# Minibinder mutations against a STAS/SEC14 domain-containing protein

Target, a STAS/SEC14 domain-containing protein from Poribacteria bacterium: MPTTQITTKFTIEQLLSALEQLSPQELMEFEEKFFEMKQQCITSLADEKVLQQQIAYRFPKRKKQRMRALLSKSNAGVITQAEKLELDGLIEEFEQKSLEKAEAMYLLSQRKQKIETIPDEGDGARS

Starting minibinder, 63 residues: MFDLTIDEIEELFAEAYLYAKQGSREGLLLLRFAEYIYDYILDGDEEDFIEDFENYAEYAENR

Predicted structure:
């Protein structure tokens, strides 16, 4: 009869009781593996906070207005060389930030997809 | 004008990233479009916003 395995939820006390049954050598091995897992979790949590900040970023309105003005000058054929360099720099900055935002949204959607493979009653959550 | 929800815009950003990651110039333009629409929805700007995007897209394709 396959109890398949893991019901995935243990209390901290249950985990500590299991760890007390390990030999000293097994406990050292557990410590190394647990440290690695904890570092991955901490890195993932920090990454999520950074990703959410990147998603919330909005290009400053003054820079967007300046880009708009410079694009209008370029379209009218009156942009100077210095202004063209300024425009290119603003566009590159804007596109880099937009790419970072889009990457953050993609990465968070991938994490949601992993989480949502775990069934729960809120399949839609609203009933 | 554009009748997109925030969720739909977030999907647009994620899709544009996949194309831009592959080196697609269309993906970069799609990112700019998504950002412009996001700002439009948040700020409520007028219709000249589309003209601003078209000026950008023409410049970016020729730069």
């Amino acid at each position: 009869m396959p109890t398949t395995q893991i019901t995935t939820k243990f209390t901290i006390e249950q985990l500590l009781s299991a760890l007390e049954q390990l030999s000293p050598q097994e406990l050292m091995e557990f410590e190394e593996k647990f440290f690695e897992m904890k570092q991955q979790c901490i890195t993932s949590l920090a990454d999520e906070k950074v990703l959410q900040q990147q998603i919330a970023y909005r290009f400053p309105k003054r820079k967007k207005q300046r880009m708009r003005a410079l694009l209008s000058k370029s379209n009218a054929g009156v942009i100077t060389q210095a202004e063209k360099l300024e425009l290119d720099g603003l566009i590159e900055e804007f596109e880099q930030k937009s790419l970072e935002k889009a990457e953050a949204m993609y990465l968070l959607s991938q994490r949601k997809q992993k989480i949502e493979t775990i069934p729960d009653e809120g399949d839609g959550a609203r009933s | 004008m554009f009748d997109l929800t925030i969720d739909e815009i977030e999907e647009l950003f994620a899709e544009a990233y996949l194309y831009a990651k592959q080196g697609s110039r269309e993906g970069l333009l799609l990112l700019r479009f998504a950002e412009y629409i996001y700002d439009y929805i948040l700020d409520g700007d007028e219709e000249d916003f589309i003209e601003d995007f078209e000026n950008y897209a023409e410049y970016a394709e020729n730069r």

The site is mostly helical. Binder helix 1 lies against a largely nonpolar patch formed by target L99, A102, M105 and Y106. Helix 2 crosses target F94 and sets acidic side chains against target R58, K64 and K101. Helix 3 pairs with target R68 and lays tyrosines on the surface around target L71 and I91.

All structures and binding outcomes here are computed predictions, not assay measurements. Each mutant is made from and compared with the working design, the best so far. Mutations are always in the binder, and target residues are labelled as such.

1. For this binder, L18Q/E35H is predicted to hinder binding. In the starting design, L18 rests against target Y106, while E35 touches target F94 and forms a salt bridge with target K101. The mutant cannot be placed reliably, so its contacts are unknown. Losing a nonpolar contact, a charge pair or both could account for the result.

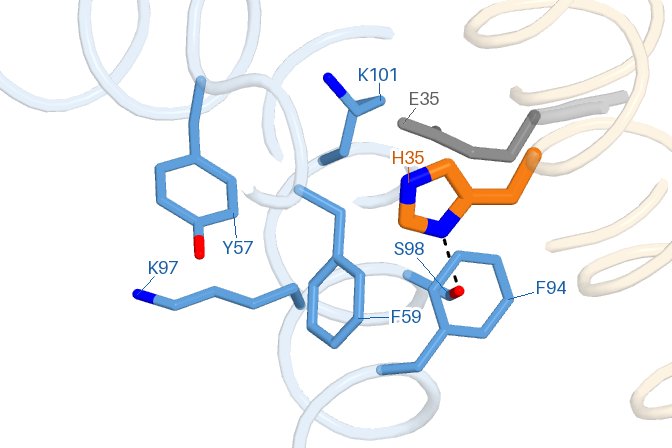
E35H near target F94, S98 and K101, with the old side chain gray, the new one orange and target residues blue. Throughout, dashed lines are the polar contacts of just the one model drawn; the text counts only contacts that most of the models share.

2. The L31M/F49M/Y59D mutant is expected to be less able to bind the target. L31 normally meets target S98 and L99, and F49 has no consistent partner. Y59 covers target L71, S74, L87 and I91 and hydrogen-bonds to target K84 and D88. No dependable pose emerges. Aspartate may suit that partly nonpolar, partly acidic surface poorly, but its effect is not isolated.

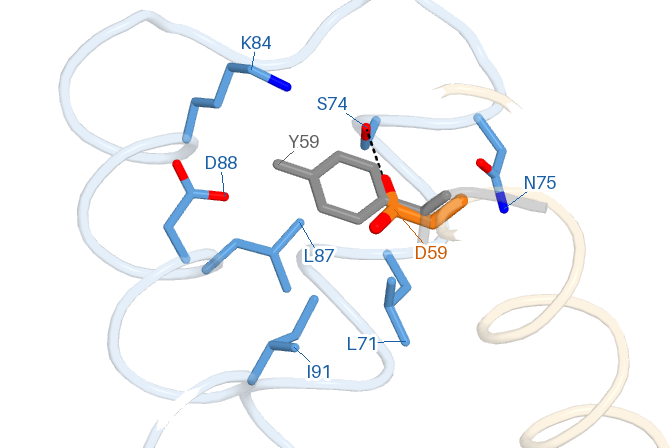
Y59D with target L71, K84, L87, D88 and I91.

3. Next is L31F/Y59H/R63F, and the predicted call is reduced binding. It puts a bulkier residue where L31 meets target S98 and L99, and a smaller, more polar ring at 59. It also replaces R63, which only grazes target D88, I91 and E95. The modelled complex is too uncertain to show which change matters.

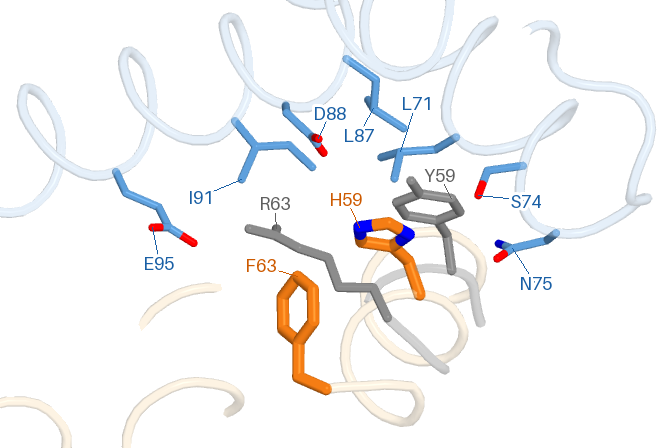
Y59H and R63F with target L71, D88, I91 and E95.

4. For F13I/F49Y/Y56M, computed binding is weakened relative to the working design. F13 had covered target K101, A102 and M105, and Y56 had lain against target I91 and E95, hydrogen-bonding to the latter. Methionine cannot replace that hydroxyl, a possible cost, though there is no trustworthy pose to check. The starting design remains the working design.

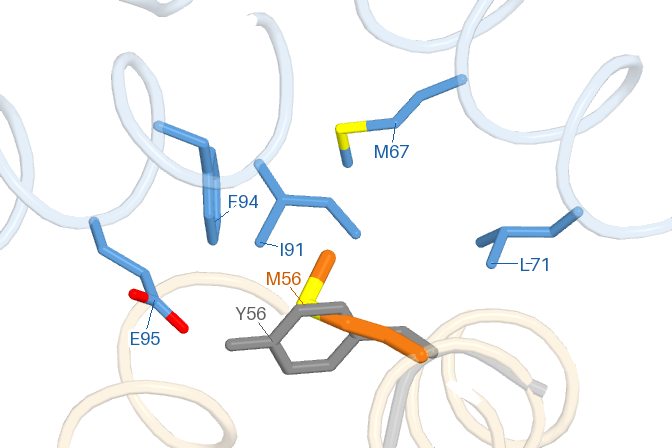
Y56M with target I91, F94 and E95.

5. Consider Y17F/R32I, which greatly improves predicted binding. F17 keeps the tyrosine's contacts with target A102, E103 and Y106, but gives up target L99 and the hydrogen bond to target E103. I32 retains target F94 and adds target E95. Elsewhere, L31 reaches target A102 and E35 gains a hydrogen bond to target S98. Less polar side chains probably suit these surfaces, although the two mutations share the credit. This becomes the working design.

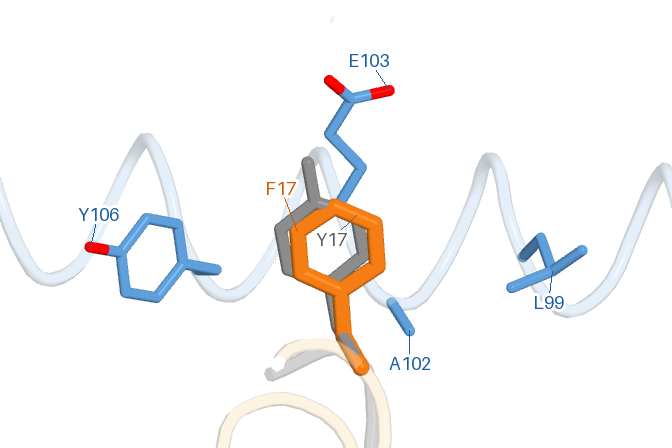
Y17F with target L99, A102, E103 and Y106.

6. In this binder, F13Y/D39E is modelled as hindering binding. Y13 touches target K101, A102 and M105 just as phenylalanine did. E39 keeps the salt bridges to target R58 and K64 and adds one to target K101, while E35 loses its hydrogen bond to target S98. The contacts do not clearly explain the decline, and an extra salt bridge is evidently no guarantee of a gain.

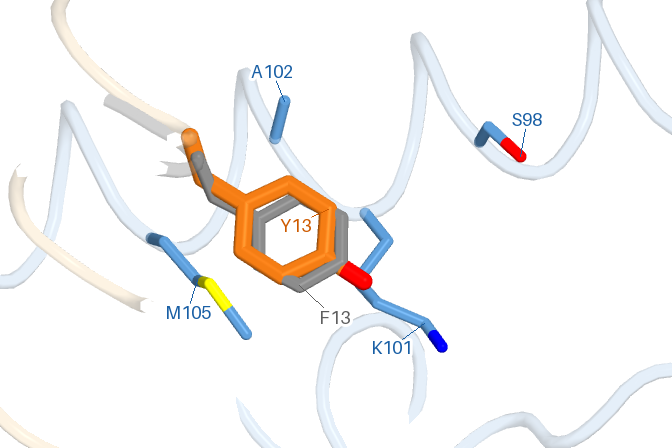
F13Y with target K101, A102 and M105.

7. The E35R/Y56N mutant is expected to be far less able to bind. E35 had engaged target F94, S98 and K101, and Y56 had engaged target I91 and E95. No reliable placement is found for the mutant. Arginine plausibly turns attraction to target K101 into repulsion, and asparagine may be too short to fill the space left by the tyrosine ring.

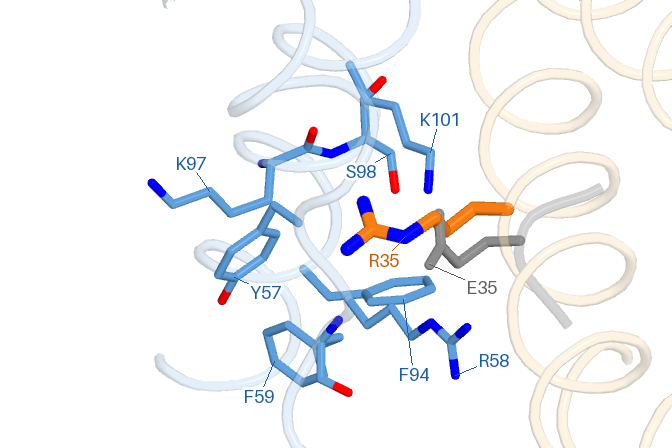
E35R with target F94, S98 and K101.

8. Next is E10D/F49D/I50L, with a predicted call of sharply reduced binding. E10 had touched target M105 and paired with target R126, and the shorter D10 holds neither. D49 only brushes target R68, and position 50 stays off the interface. The E35 hydrogen bond to target S98 and the Y38 contact with target K101 also disappear. Since F49 had no regular target partner, a charge there may disturb the binder's own packing, but the cause is not isolated.

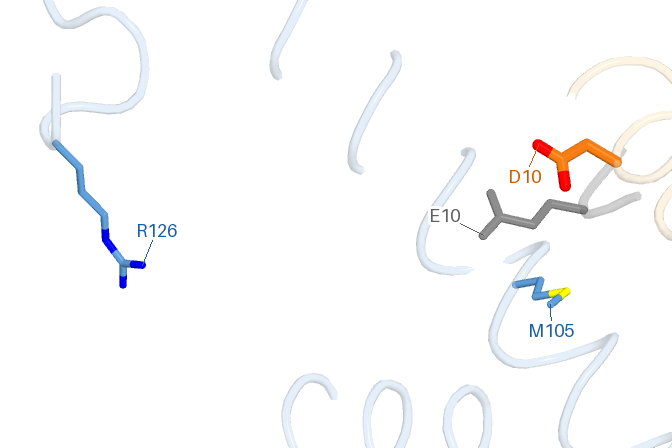
E10D with target M105 and R126.

9. For A20E/L42F/D43N/D52L, predicted binding is weaker than in the working design. E20 meets target L99 more fully than alanine did, but F42 loses the leucine's contact with target R58. N43 trades a salt bridge to that arginine for a hydrogen bond and packing, and L52 touches target R68 without pairing with its charge. L31, E35 and Y38 also lose contacts. Neutralizing acids that face arginines is a likely part of the cost.

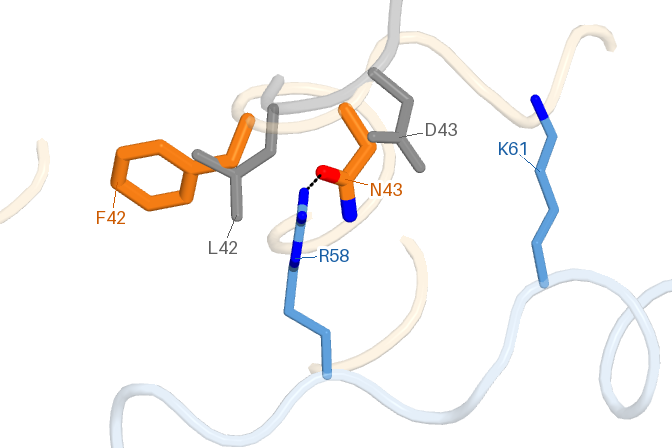
D43N and L42F with target R58 and K61.

10. Consider D7E/Y59V, which leaves predicted binding about the same. Position 7 lets go of target R126. V59 retains only target L71 from the tyrosine's broad footprint, with no hydrogen bond to target K84 or D88. R63 picks up target I91 as Y56 loses it, and Y38 leaves target M105. The Y59 contacts therefore seem less important than they look, at least in this background. The mutations are not kept.

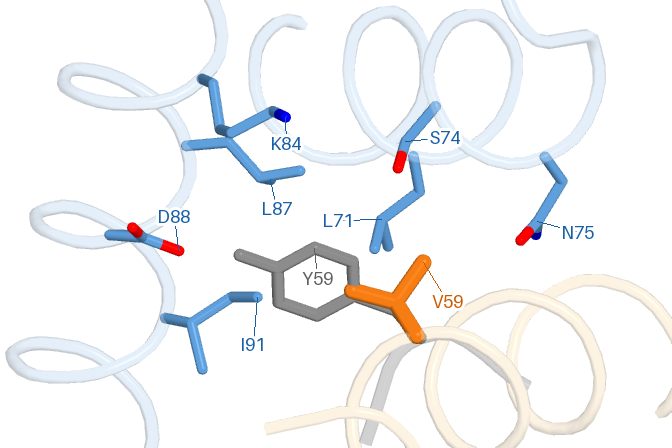
Y59V with target L71, K84, D88 and I91.

11. For this binder, A14D/F17V/E35Q/D43L is predicted to hinder binding severely. D14 loses target Y106, and V17 keeps target A102 but no longer reaches target E103 or Y106. Q35 and L43 still touch target K101 and R58, respectively, without their salt bridges. E10 and L18 also come away from target M105 and Y106, and D39 unpairs from target R58. Both the nonpolar patch and the charge pairing appear to suffer.

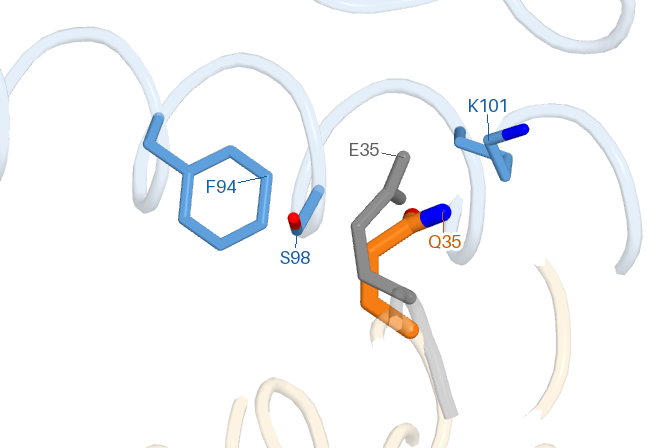
E35Q with target F94, S98 and K101.

12. The D7A/F13M/A14S/Y38R mutant is expected to be better able to bind. A7 drops target R126, and M13 keeps target M105 while losing target K101 and A102. S14 adds target M105 and a hydrogen bond to the backbone of target Y106. R38 retains the tyrosine's contact with target M105 and hydrogen-bonds to the backbone of target I55, despite sitting near the like charges of target R58 and K101. The backbone bonds may outweigh the losses, though no mutation is tested alone. All are carried forward.

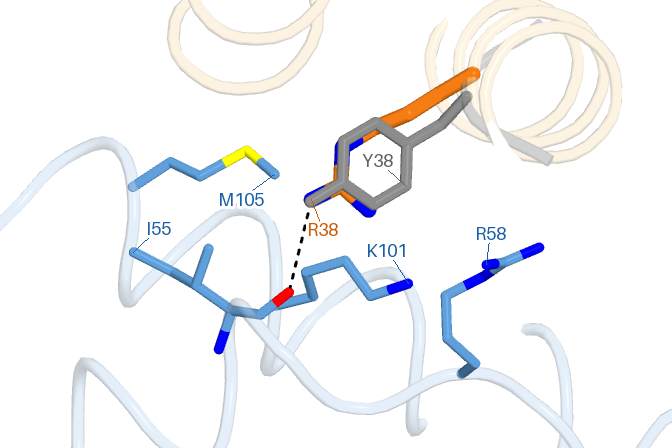
Y38R with target I55, R58, K101 and M105.

13. Next is E10D/S14A/I41K, and the predicted call is enhanced binding. D10 keeps target M105, A14 stays against target M105 and Y106 without serine's hydrogen bond, and M13 gains target A102. Neither residue at 41 has a lasting target contact. These small shifts leave the gain largely unexplained, but they suggest that the serine bond is dispensable and that E10D alone may not explain mutant 8. This becomes the working design.

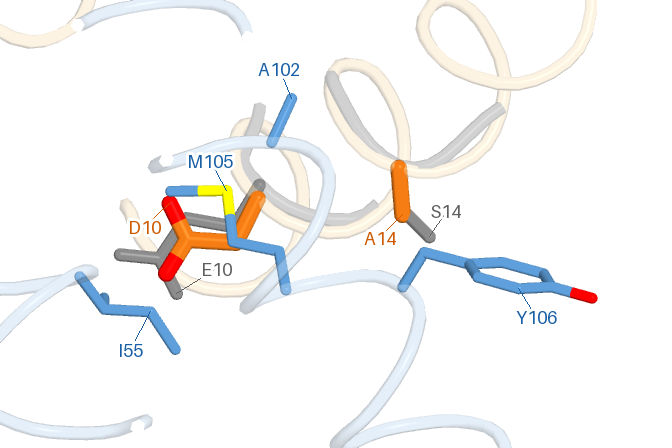
S14A and E10D with target A102, M105 and Y106.

14. For M1Q/D3N/E58R, computed binding is essentially unchanged. Positions 1 and 3 lie in a loop with no persistent target contact before or after, and binder position 58 merely skims target N75 with either charge. Such peripheral positions probably have little influence on the interface. The working design stays as it is.

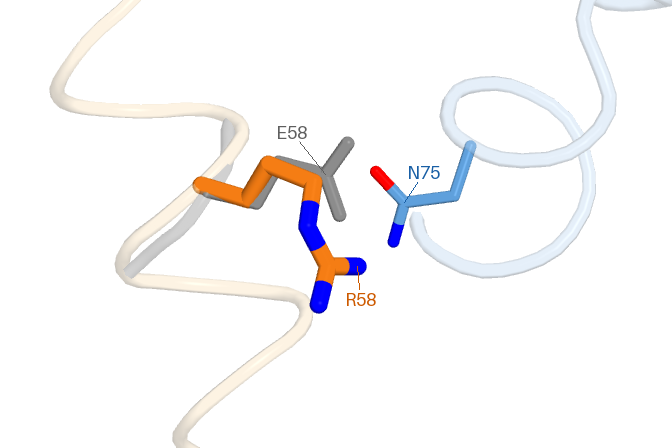
E58R with target N75.

15. Consider M13F/F17Y/R38Y/L42E, which greatly worsens predicted binding. F13 adds target K101, Y17 keeps the same partners as phenylalanine, and E42 turns simple contact with target R58 into a salt bridge. E35 and R63 gain polar contacts too. However, Y38 loses target M105 and the backbone bond to target I55, and A14 separates from target M105 and Y106. A close fit at this end of the site may matter more than the added polar interactions.

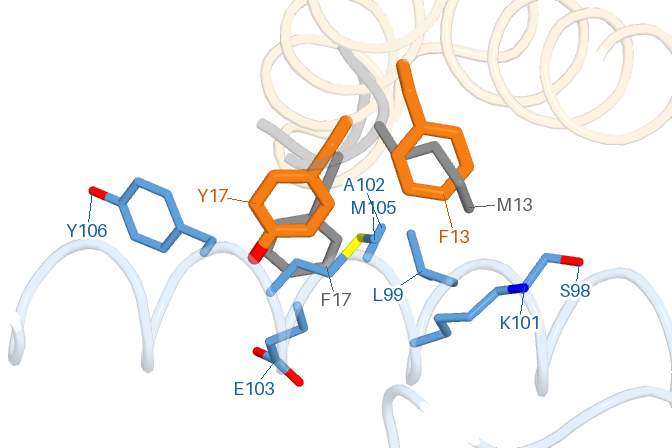
F17Y and M13F with target K101, A102, E103, M105 and Y106.

16. In this binder, A14V/L18D/E35R/L42Y is predicted to hinder binding. V14 preserves the contacts with target M105 and Y106, but D18 loses target Y106 and Y42 scarcely reaches target R58. R35 hydrogen-bonds to target S98, yet replaces the salt bridge to target K101 with a like charge. L31, D39 and Y59 also lose interactions. As in mutant 7, repulsion at 35 is a plausible contributor, here alongside lost leucine packing.

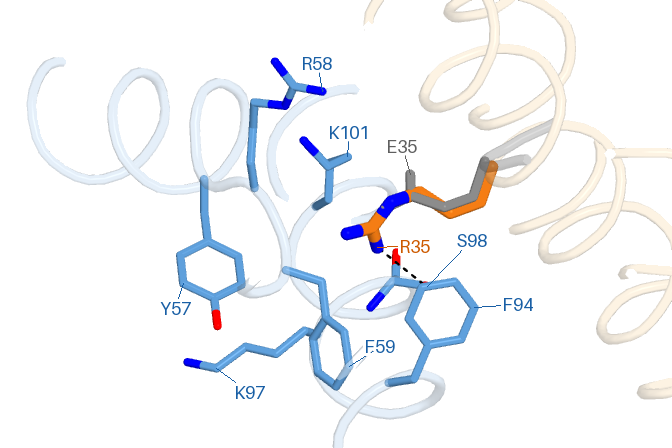
E35R with target R58, F94, S98 and K101.

The best design overall is mutant 13, which carries D7A/E10D/F13M/Y17F/R32I/Y38R/I41K relative to the start. It is predicted to bind far better than the starting design, and its interface is modelled with confidence.

Final sequence: MFDLTIAEIDELMAEAFLYAKQGSREGLLLLIFAEYIRDYKLDGDEEDFIEDFENYAEYAENR

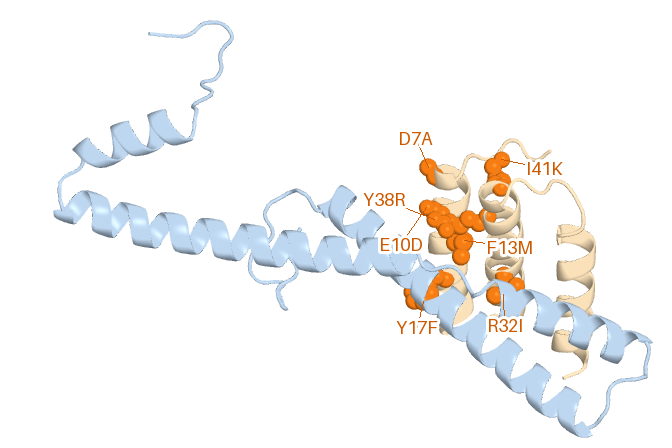
The whole final complex, with the target pale blue, the binder pale orange and side chains that differ from the start as orange spheres.

The predictions favor a close, mostly nonpolar fit from target F94 to target Y106. On the binder, that means methionine at 13, a small residue at 14, phenylalanine at 17, leucines at 18, 28 and 31, and isoleucine at 32. They also favor acids facing the target's basic residues: E35 for target K101, D39 for target R58 and K64, D43 for target R58, and D52 for target R68. Alongside these, L42 rests on target R58 and R38 reaches the backbone of target I55. Y56, against target I91 and E95, appears worth keeping, whereas position 59 tolerates valine in the background tested.

The predictions disfavor removing or reversing the charge at 35, neutralizing 43 and 52, shrinking 17, replacing L42 with an aromatic or acidic residue, and putting aspartate at 14, 18, 49 or 59. Because every mutant combines several changes, each preference is an inference from those combinations.